Changing a nanobody against a bacterial DUF4345 domain-containing protein

Target sequence: MTPQRPRRDLFFWLLLGGALASAVHAGWMLLFPAHWYHELPADVPDTGPFNAHFVRDIGCAFATIALAFAWAAFQPRWRAPLLGVATFFLTAHALLHVYDTARGALHAHHWLLEAPSVYAPVLVLIPFTIRALREARAPA

Starting nanobody: QVQLVESGGGLVQPGRSLRLSCAASGYLSKFGYKAWYRQAPGKQRELVASIDRFGGTEYADSVKGRFTISRDNGKNTVYLQMNSLKPEDTAVYYCNVGLQGYWGQGTQVTVSS

Backbone model:
């Protein structure tokens, strides 16, 4: 009996990478919320006082995003809806950071501090989400 | 060293006016969103007024029409003009920048006959 070699496309590696990054981020927030608050290299204390319960609630959201990415990575028929929901959350989250930084509620250096973790992932995910949605609508 | 320094508090009679000032220095001078909060004895700290980088303002219902928040970006200073003061306005007034993460030491305002 010869095992089948699994196919791994660009979507698979993007989704797996997103799942791992989101899971590590969620685990940090859920298990070590005070450490996350003080040590994430994004000056989180600028956003307000520490609240362990709210940090953990956000960690639950990132755990959900990690699940969505992982599910979509291994079940391609669910890729479009799962990637759509995950990208919506991450885009809405990024727009909140734009709002607070633009209005001066966050110091202006947050534009650069948060670019790798908040803005760049959304810029990557949006084109892949559009592609996944178009592929799901394509005729058979 | 970074600080928010409030000034302008004092004892005044009802119906009179005070102008509070808050000067921000160092890292805190770069925040565009500034606010005044107050805390009366036995009460929780409450928002009085806020101003954002674009000049958008928000006021507590109890002070609308009597208090005005403004700023001088050249001096990194935010002001609270308090007109028609009432005994109920008696509190320690705190300057805040950003999202409640950074606070001044407070200035006492007492309205009493």
């Amino acid at each position: 009996m010869t095992p089948q070699r699994p196919r791994r496309d660009l979507f698979f590696w993007l989704l797996l990478g997103g799942a791992l990054a989101s899971a590590v981020h969620a685990g940090w927030m859920l298990l070590f919320p005070a450490h996350w608050y003080h040590e994430l290299p994004a000056d989180v204390p600028d956003t307000g006082p520490f609240n362990a319960h709210f940090v953990r609630d956000i960690g639950c959201a990132f755990a959900t995003i990690a699940l969505a990415f992982a599910w979509a990575a291994f079940q391609p028929r669910w890729r479009a809806p799962l990637l759509g929901v995950a990208t919506f959350f991450l885009t809405a989250h990024a727009l909140l950071h734009v709002y607070d930084t633009a209005r001066g509620a966050l110091h202006a250096h947050h534009w650069l501090l948060e670019a790798p973790s908040v803005y760049a992932p959304v810029l990557v995910l949006i084109p892949f989400t559009i592609r996944a949605l178009r592929e799901a609508r394509a005729p058979a | 060293q970074v600080q928010l320094v409030e000034s302008g508090g004092g004892l005044v009679q009802p119906g009179r006016s005070l102008r509070l000032s808050c000067a921000a220095s160092g890292y805190l001078s770069k925040f565009g969103y500034k606010a005044w909060y107050r805390q009366a004895p036995g009460k929780q700290r409450e928002l009085v007024a806020s101003i954002d980088r674009f000049g958008g303002t928000e006021y507590a219902d109890s002070v609308k029409g009597r208090f005005t928040i403004s700023r001088d970006n050249g001096k990194n200073t935010v002001y609270l003009q308090m007109n028609s003061l009432k005994p109920e306005d008696t509190a320690v007034y705190y300057c805040n920048v950003g999202l409640q993460g950074y606070w001044g030491q407070g200035t006492q305002v007492t309205v009493s006959s």

The site spans the target's Asp43 to Pro49 and Asp100 to His109, each stretch part helix and part loop. Both chains are numbered sequentially, without an antibody scheme, and every change is in the nanobody. All structures and outcomes are model predictions, so experiments might show something different. Each mutant is compared with the parent sequence, the best design up to that point.

What does p.Phe31His/p.Tyr33Arg/p.Leu99Val do?

Result: The mutant ranks far worse and cannot be placed reliably on the target. In the parent, Phe31 (CDR1) rests against the target's Asp46 and Ala105 to His107, Tyr33 (CDR1) against its Arg103 and Ala105, and Leu99 (CDR3) against its Thr47 and Ala105. Polar or smaller replacements may strip this hydrophobic cover.

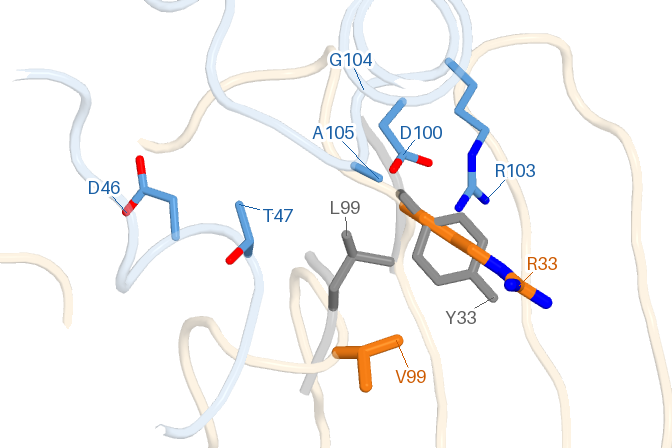
p.Leu99Val/p.Tyr33Arg overlaid on the parent pose near target Thr47, Arg103 and Ala105, with old side chains gray, new ones orange and target residues blue. Only one of the repeated predictions is pictured each time, with dashes for its possible hydrogen bonds; the description keeps to bonds found in a majority of the models.

How does p.Phe31Leu/p.Tyr33Arg/p.Asp52Leu fare?

Result: It comes out far behind in the prediction, with no dependable binding mode. Asp52 (CDR2) only grazes the target's Arg103, but removing its negative charge while adding a positive one at 33 could make that arginine an unwelcome neighbor.

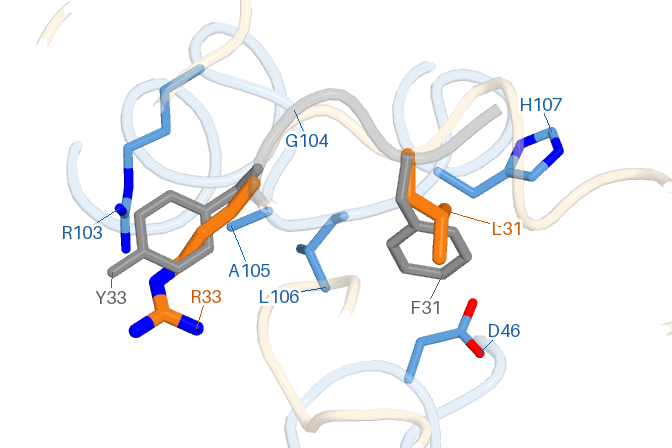
p.Phe31Leu/p.Tyr33Arg overlaid on the parent pose near target Arg103 to His107.

What comes of p.Tyr33Leu/p.Gly101Ser?

Result: This mutant is expected to be a far stronger binder and becomes the parent sequence. Leu33 gives up tyrosine's contact with the target's Arg103, keeping the Ala105 contact and the backbone hydrogen bond to Gly104. In CDR3, Gly101 only brushed the target's Gly48, whereas Ser101 sits against its Asp46 and hydrogen-bonds to that residue's backbone. The new bond may help, but either change could account for the gain.

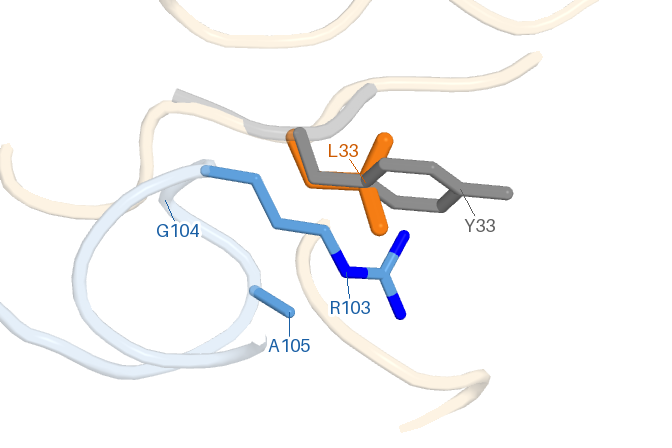
p.Tyr33Leu beside target Arg103, Gly104 and Ala105.

What is the effect of p.Phe31Leu/p.Leu99Ala?

Result: The pair is strongly disfavored by the calculation, and the complex is poorly defined. Both parent side chains touch the target's Ala105, so shrinking them together may leave a gap.

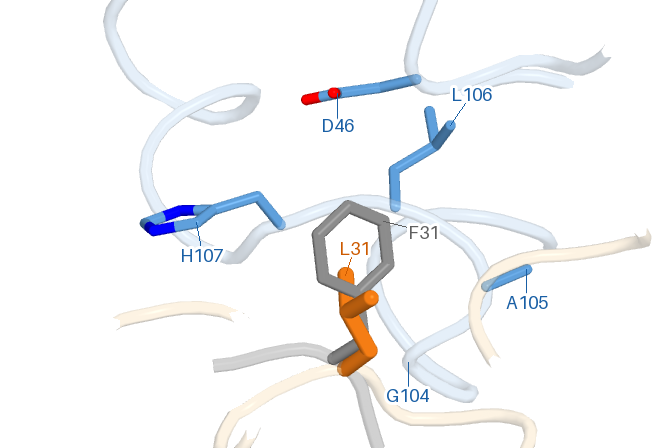
p.Phe31Leu overlaid on the parent pose near target Asp46 and Gly104 to His107.

How does p.Tyr27Glu/p.Arg53Lys/p.Ser101Asp compare?

Result: It ranks far worse, without a trustworthy pose. Tyr27 (CDR1) hydrogen-bonds to the target's Asp46 and His109, and Arg53 (CDR2) to its backbone at Thr101 to Arg103. Acids at 27 and 101 could repel Asp46, while lysine lacks arginine's broad array of hydrogen-bond donors.

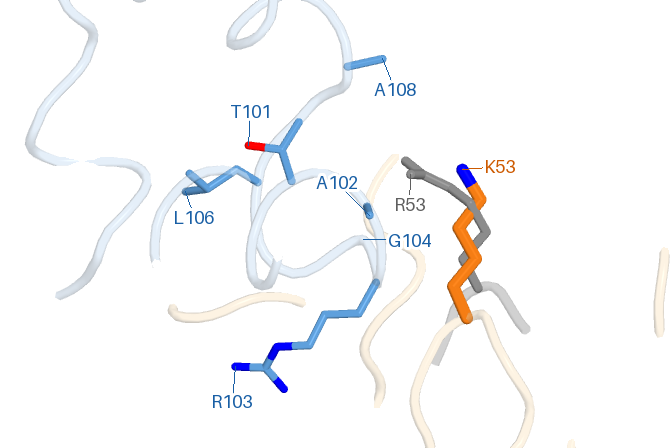
p.Arg53Lys near target Thr101 to Gly104.

What happens with p.Lys30Gln/p.Phe31Asn/p.Leu99Thr?

Result: The combination is predicted to be highly deleterious, leaving the nanobody's position uncertain. Lys30 (CDR1) and Phe31 both lean on the target's His107. Small polar residues at 31 and 99 probably make poor substitutes for hydrophobic ones.

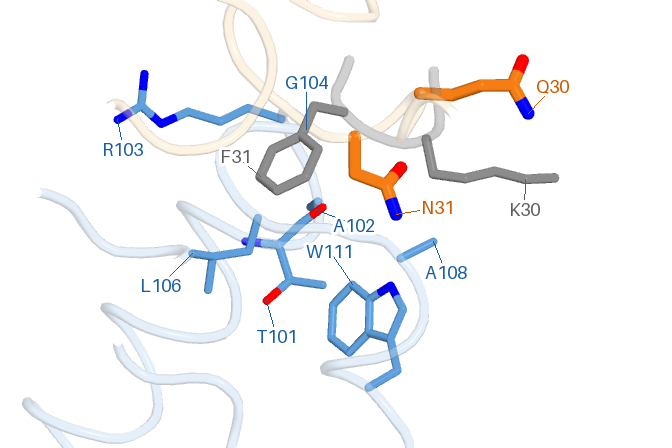
p.Phe31Asn/p.Lys30Gln overlaid on the parent pose, with target Thr101 to Gly104 and Leu106.

What does p.Phe31Leu/p.Leu33Val do?

Result: It falls far behind in the prediction, and no clear pose emerges. Valine is shorter than leucine and branches near the backbone, so it may miss the target's Ala105 just as position 31 loses its ring.

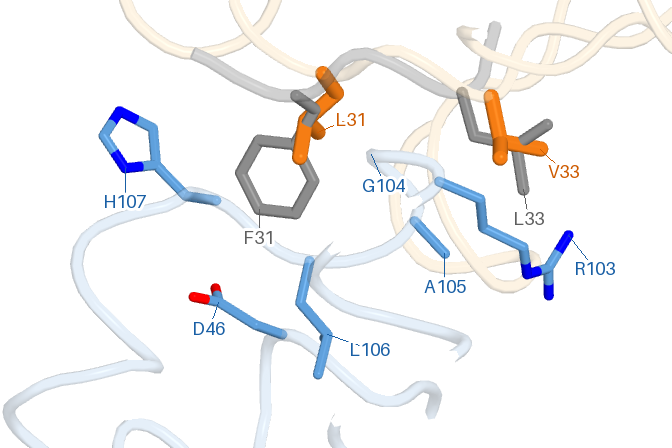
p.Phe31Leu/p.Leu33Val near target Asp46 and Arg103 to His107.

How does p.Phe54Ala/p.Ser101Tyr fare?

Result: A much weaker binder is expected, with no reliable placement. Alanine removes the CDR2 ring that lies against the target's Ala102 and Arg103, and tyrosine may be too bulky for serine's spot beside the target's Asp46.

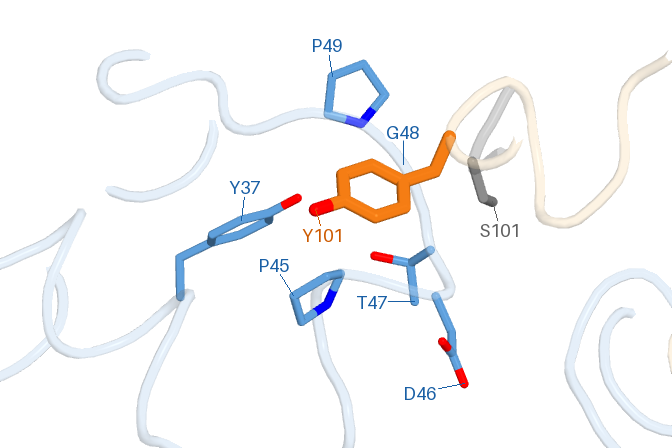
p.Ser101Tyr near target Pro45 to Pro49.

What comes of p.Gly32Ser/p.Arg53Lys/p.Ser101Tyr?

Result: The calculation heavily disfavors it and cannot settle on a pose. Gly32 (CDR1) makes a backbone hydrogen bond with the target's Gly104, where a side chain might crowd the approach. The other changes also disturb hydrogen-bonding residues, so the cause is unresolved.

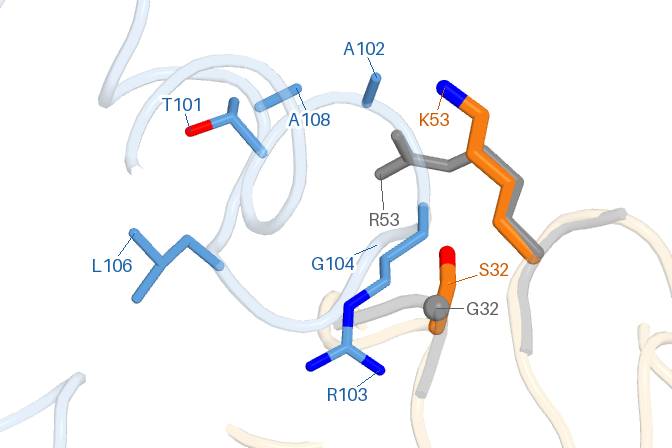
p.Arg53Lys/p.Gly32Ser near target Thr101 to Gly104.

What is the effect of p.Phe31Tyr/p.Gly32Tyr/p.Gly56Ser?

Result: The mutant ranks far worse, and its docking is uncertain. Gly56 (CDR2) has no lasting target contact, so suspicion falls on the added hydroxyl at 31 and the large ring at 32, close to the target's Gly104.

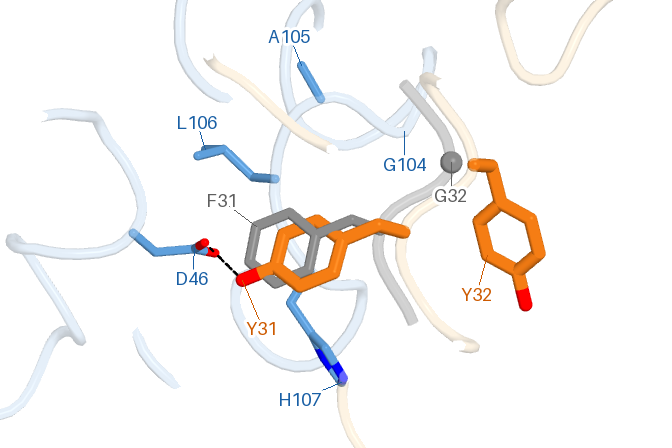
p.Phe31Tyr/p.Gly32Tyr near target Asp46 and Gly104 to His107.

How does p.Phe31Leu/p.Lys34Arg/p.Gly56Ile compare?

Result: It comes out ahead in the prediction, and all three changes join the parent sequence. Leu31 keeps the target's Leu106 and His107 but releases Asp46 and Ala105. Tyr27 trades hydrogen bonds to the target's Asp46 and His109 for bonds to His107, and Asp52 now rests against the target's Arg103. Positions 34 (CDR1) and 56 make no steady target contact before or after, so any contribution is presumably indirect. Leu31 also appeared in mutants that ranked far worse, so its accompanying changes matter.

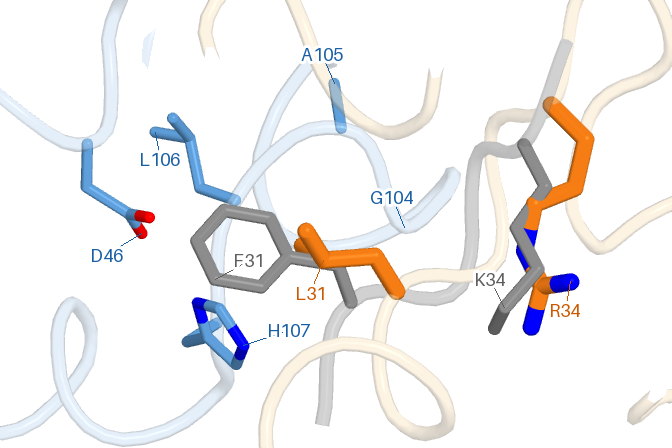
p.Phe31Leu/p.Lys34Arg near target Asp46 and Gly104 to His107.

What happens with p.Tyr27Asn/p.Leu33Asn/p.Leu99Ile?

Result: The prediction is for far weaker binding, with no convincing pose. Asparagine may be too short to reach the target's Asp43 and His107, Tyr27's current hydrogen-bond partners. The other changes alter both leucines touching the target's Ala105.

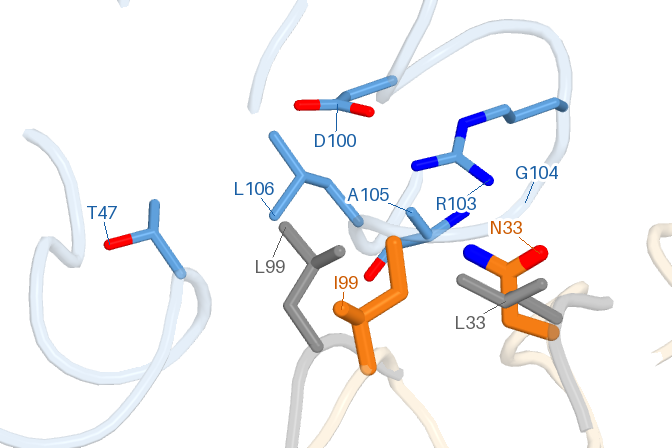
p.Leu99Ile/p.Leu33Asn overlaid on the parent pose near target Thr47 and Ala105.

What does p.Leu33Arg/p.Phe54Trp do?

Result: It ranks far worse, though a pose persists. Arg33 retains leucine's contacts but puts a positive charge near the target's Arg103, suggesting repulsion. Trp54 keeps the target's Arg103 and loses Ala102. Leu99 gains contacts with the target's Asp100 and Leu106, apparently without compensating.

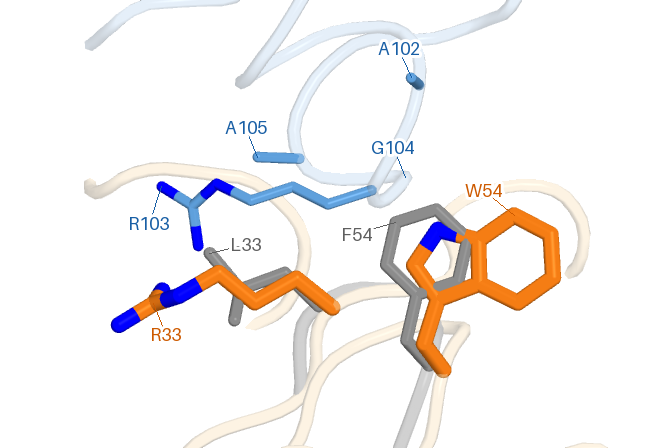
p.Leu33Arg/p.Phe54Trp beside target Ala102 to Ala105.

How does p.Gly32Ala/p.Leu33Phe/p.Phe54Leu fare?

Result: It comes out behind in the prediction. Ala32 and Phe33 preserve the backbone bonds to the target's Gly104, while Phe33 adds contact with its Arg103 and Leu99 with its Asp100. Leu54, however, loses steady contact with the target, a plausible reason for the decline.

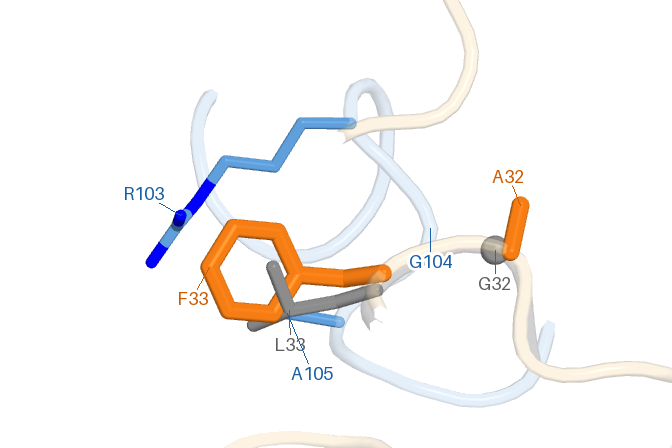
p.Leu33Phe/p.Gly32Ala beside target Arg103 to Ala105.

What comes of p.Tyr27Ser/p.Gly98Tyr/p.Leu99Ser?

Result: These changes are predicted to be severely deleterious, and the pose becomes unreliable. The serines remove large contacting side chains, while tyrosine may not fit where Gly98 (CDR3) just skims the target's Ala105.

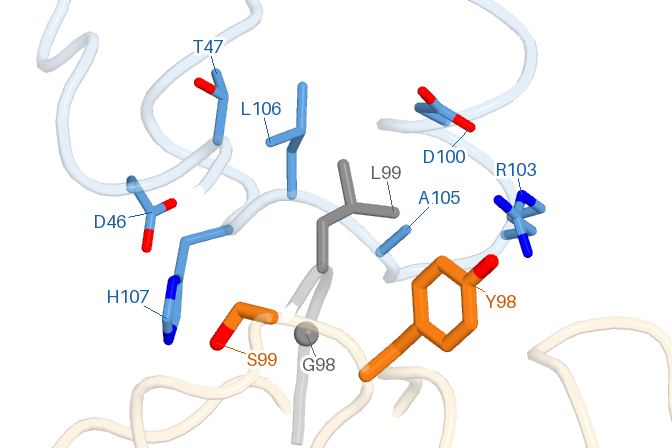
p.Leu99Ser/p.Gly98Tyr near target Thr47, Asp100 and Ala105.

What is the effect of p.Leu31Arg/p.Leu33Lys?

Result: The mutant ranks far worse and has no well-defined position. Positive charges replace the leucines covering the target's Ala105 to His107, plausibly costing hydrophobic contact and repelling its Arg103.

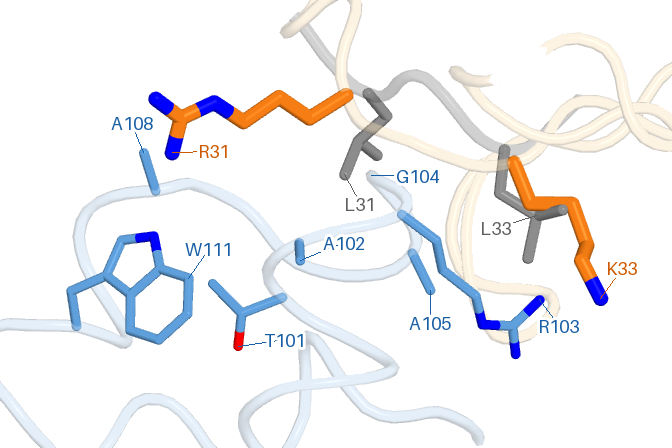
p.Leu31Arg/p.Leu33Lys overlaid on the parent pose near target Arg103 to Ala105.

The best design overall carries p.Phe31Leu/p.Tyr33Leu/p.Lys34Arg/p.Gly56Ile/p.Gly101Ser. It ranks far better than the start, and its predicted interface is moderately confident.

Final nanobody: QVQLVESGGGLVQPGRSLRLSCAASGYLSKLGLRAWYRQAPGKQRELVASIDRFGITEYADSVKGRFTISRDNGKNTVYLQMNSLKPEDTAVYYCNVGLQSYWGQGTQVTVSS

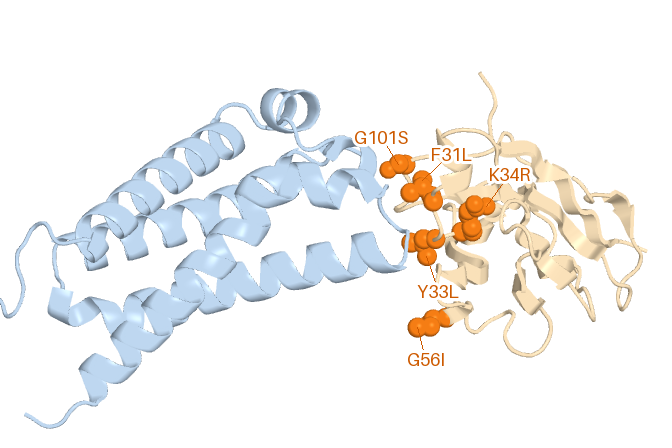
The whole final complex, with the target pale blue, the nanobody pale orange and side chains that differ from the start as orange spheres.

What does this target want from a binder? Every mutant combines changes, so preferences at single positions are inferred. The predictions favor hydrophobic cover for the target's Ala105 to His107, supplied by the nanobody's Leu31, Leu33 and Leu99. They also favor hydrogen bonds to exposed target backbone: from the main chain of Gly32 and Leu33 to Gly104, from Arg53 to Thr101 through Arg103, and from a small polar Ser101 to Asp46 and Gly48. Nanobody aromatics complete the interface, with Tyr27 at the target's Asp43, His107 and His109, Phe54 at its Ala102 and Arg103, and Tyr102 hydrogen-bonded to its Asp46.

The predictions disfavor mutants that bring positive charge near the target's Arg103 or acids near its Asp46, add bulk at nanobody positions 32, 98 or 101, or replace Tyr27, Arg53, Phe54 or Leu99.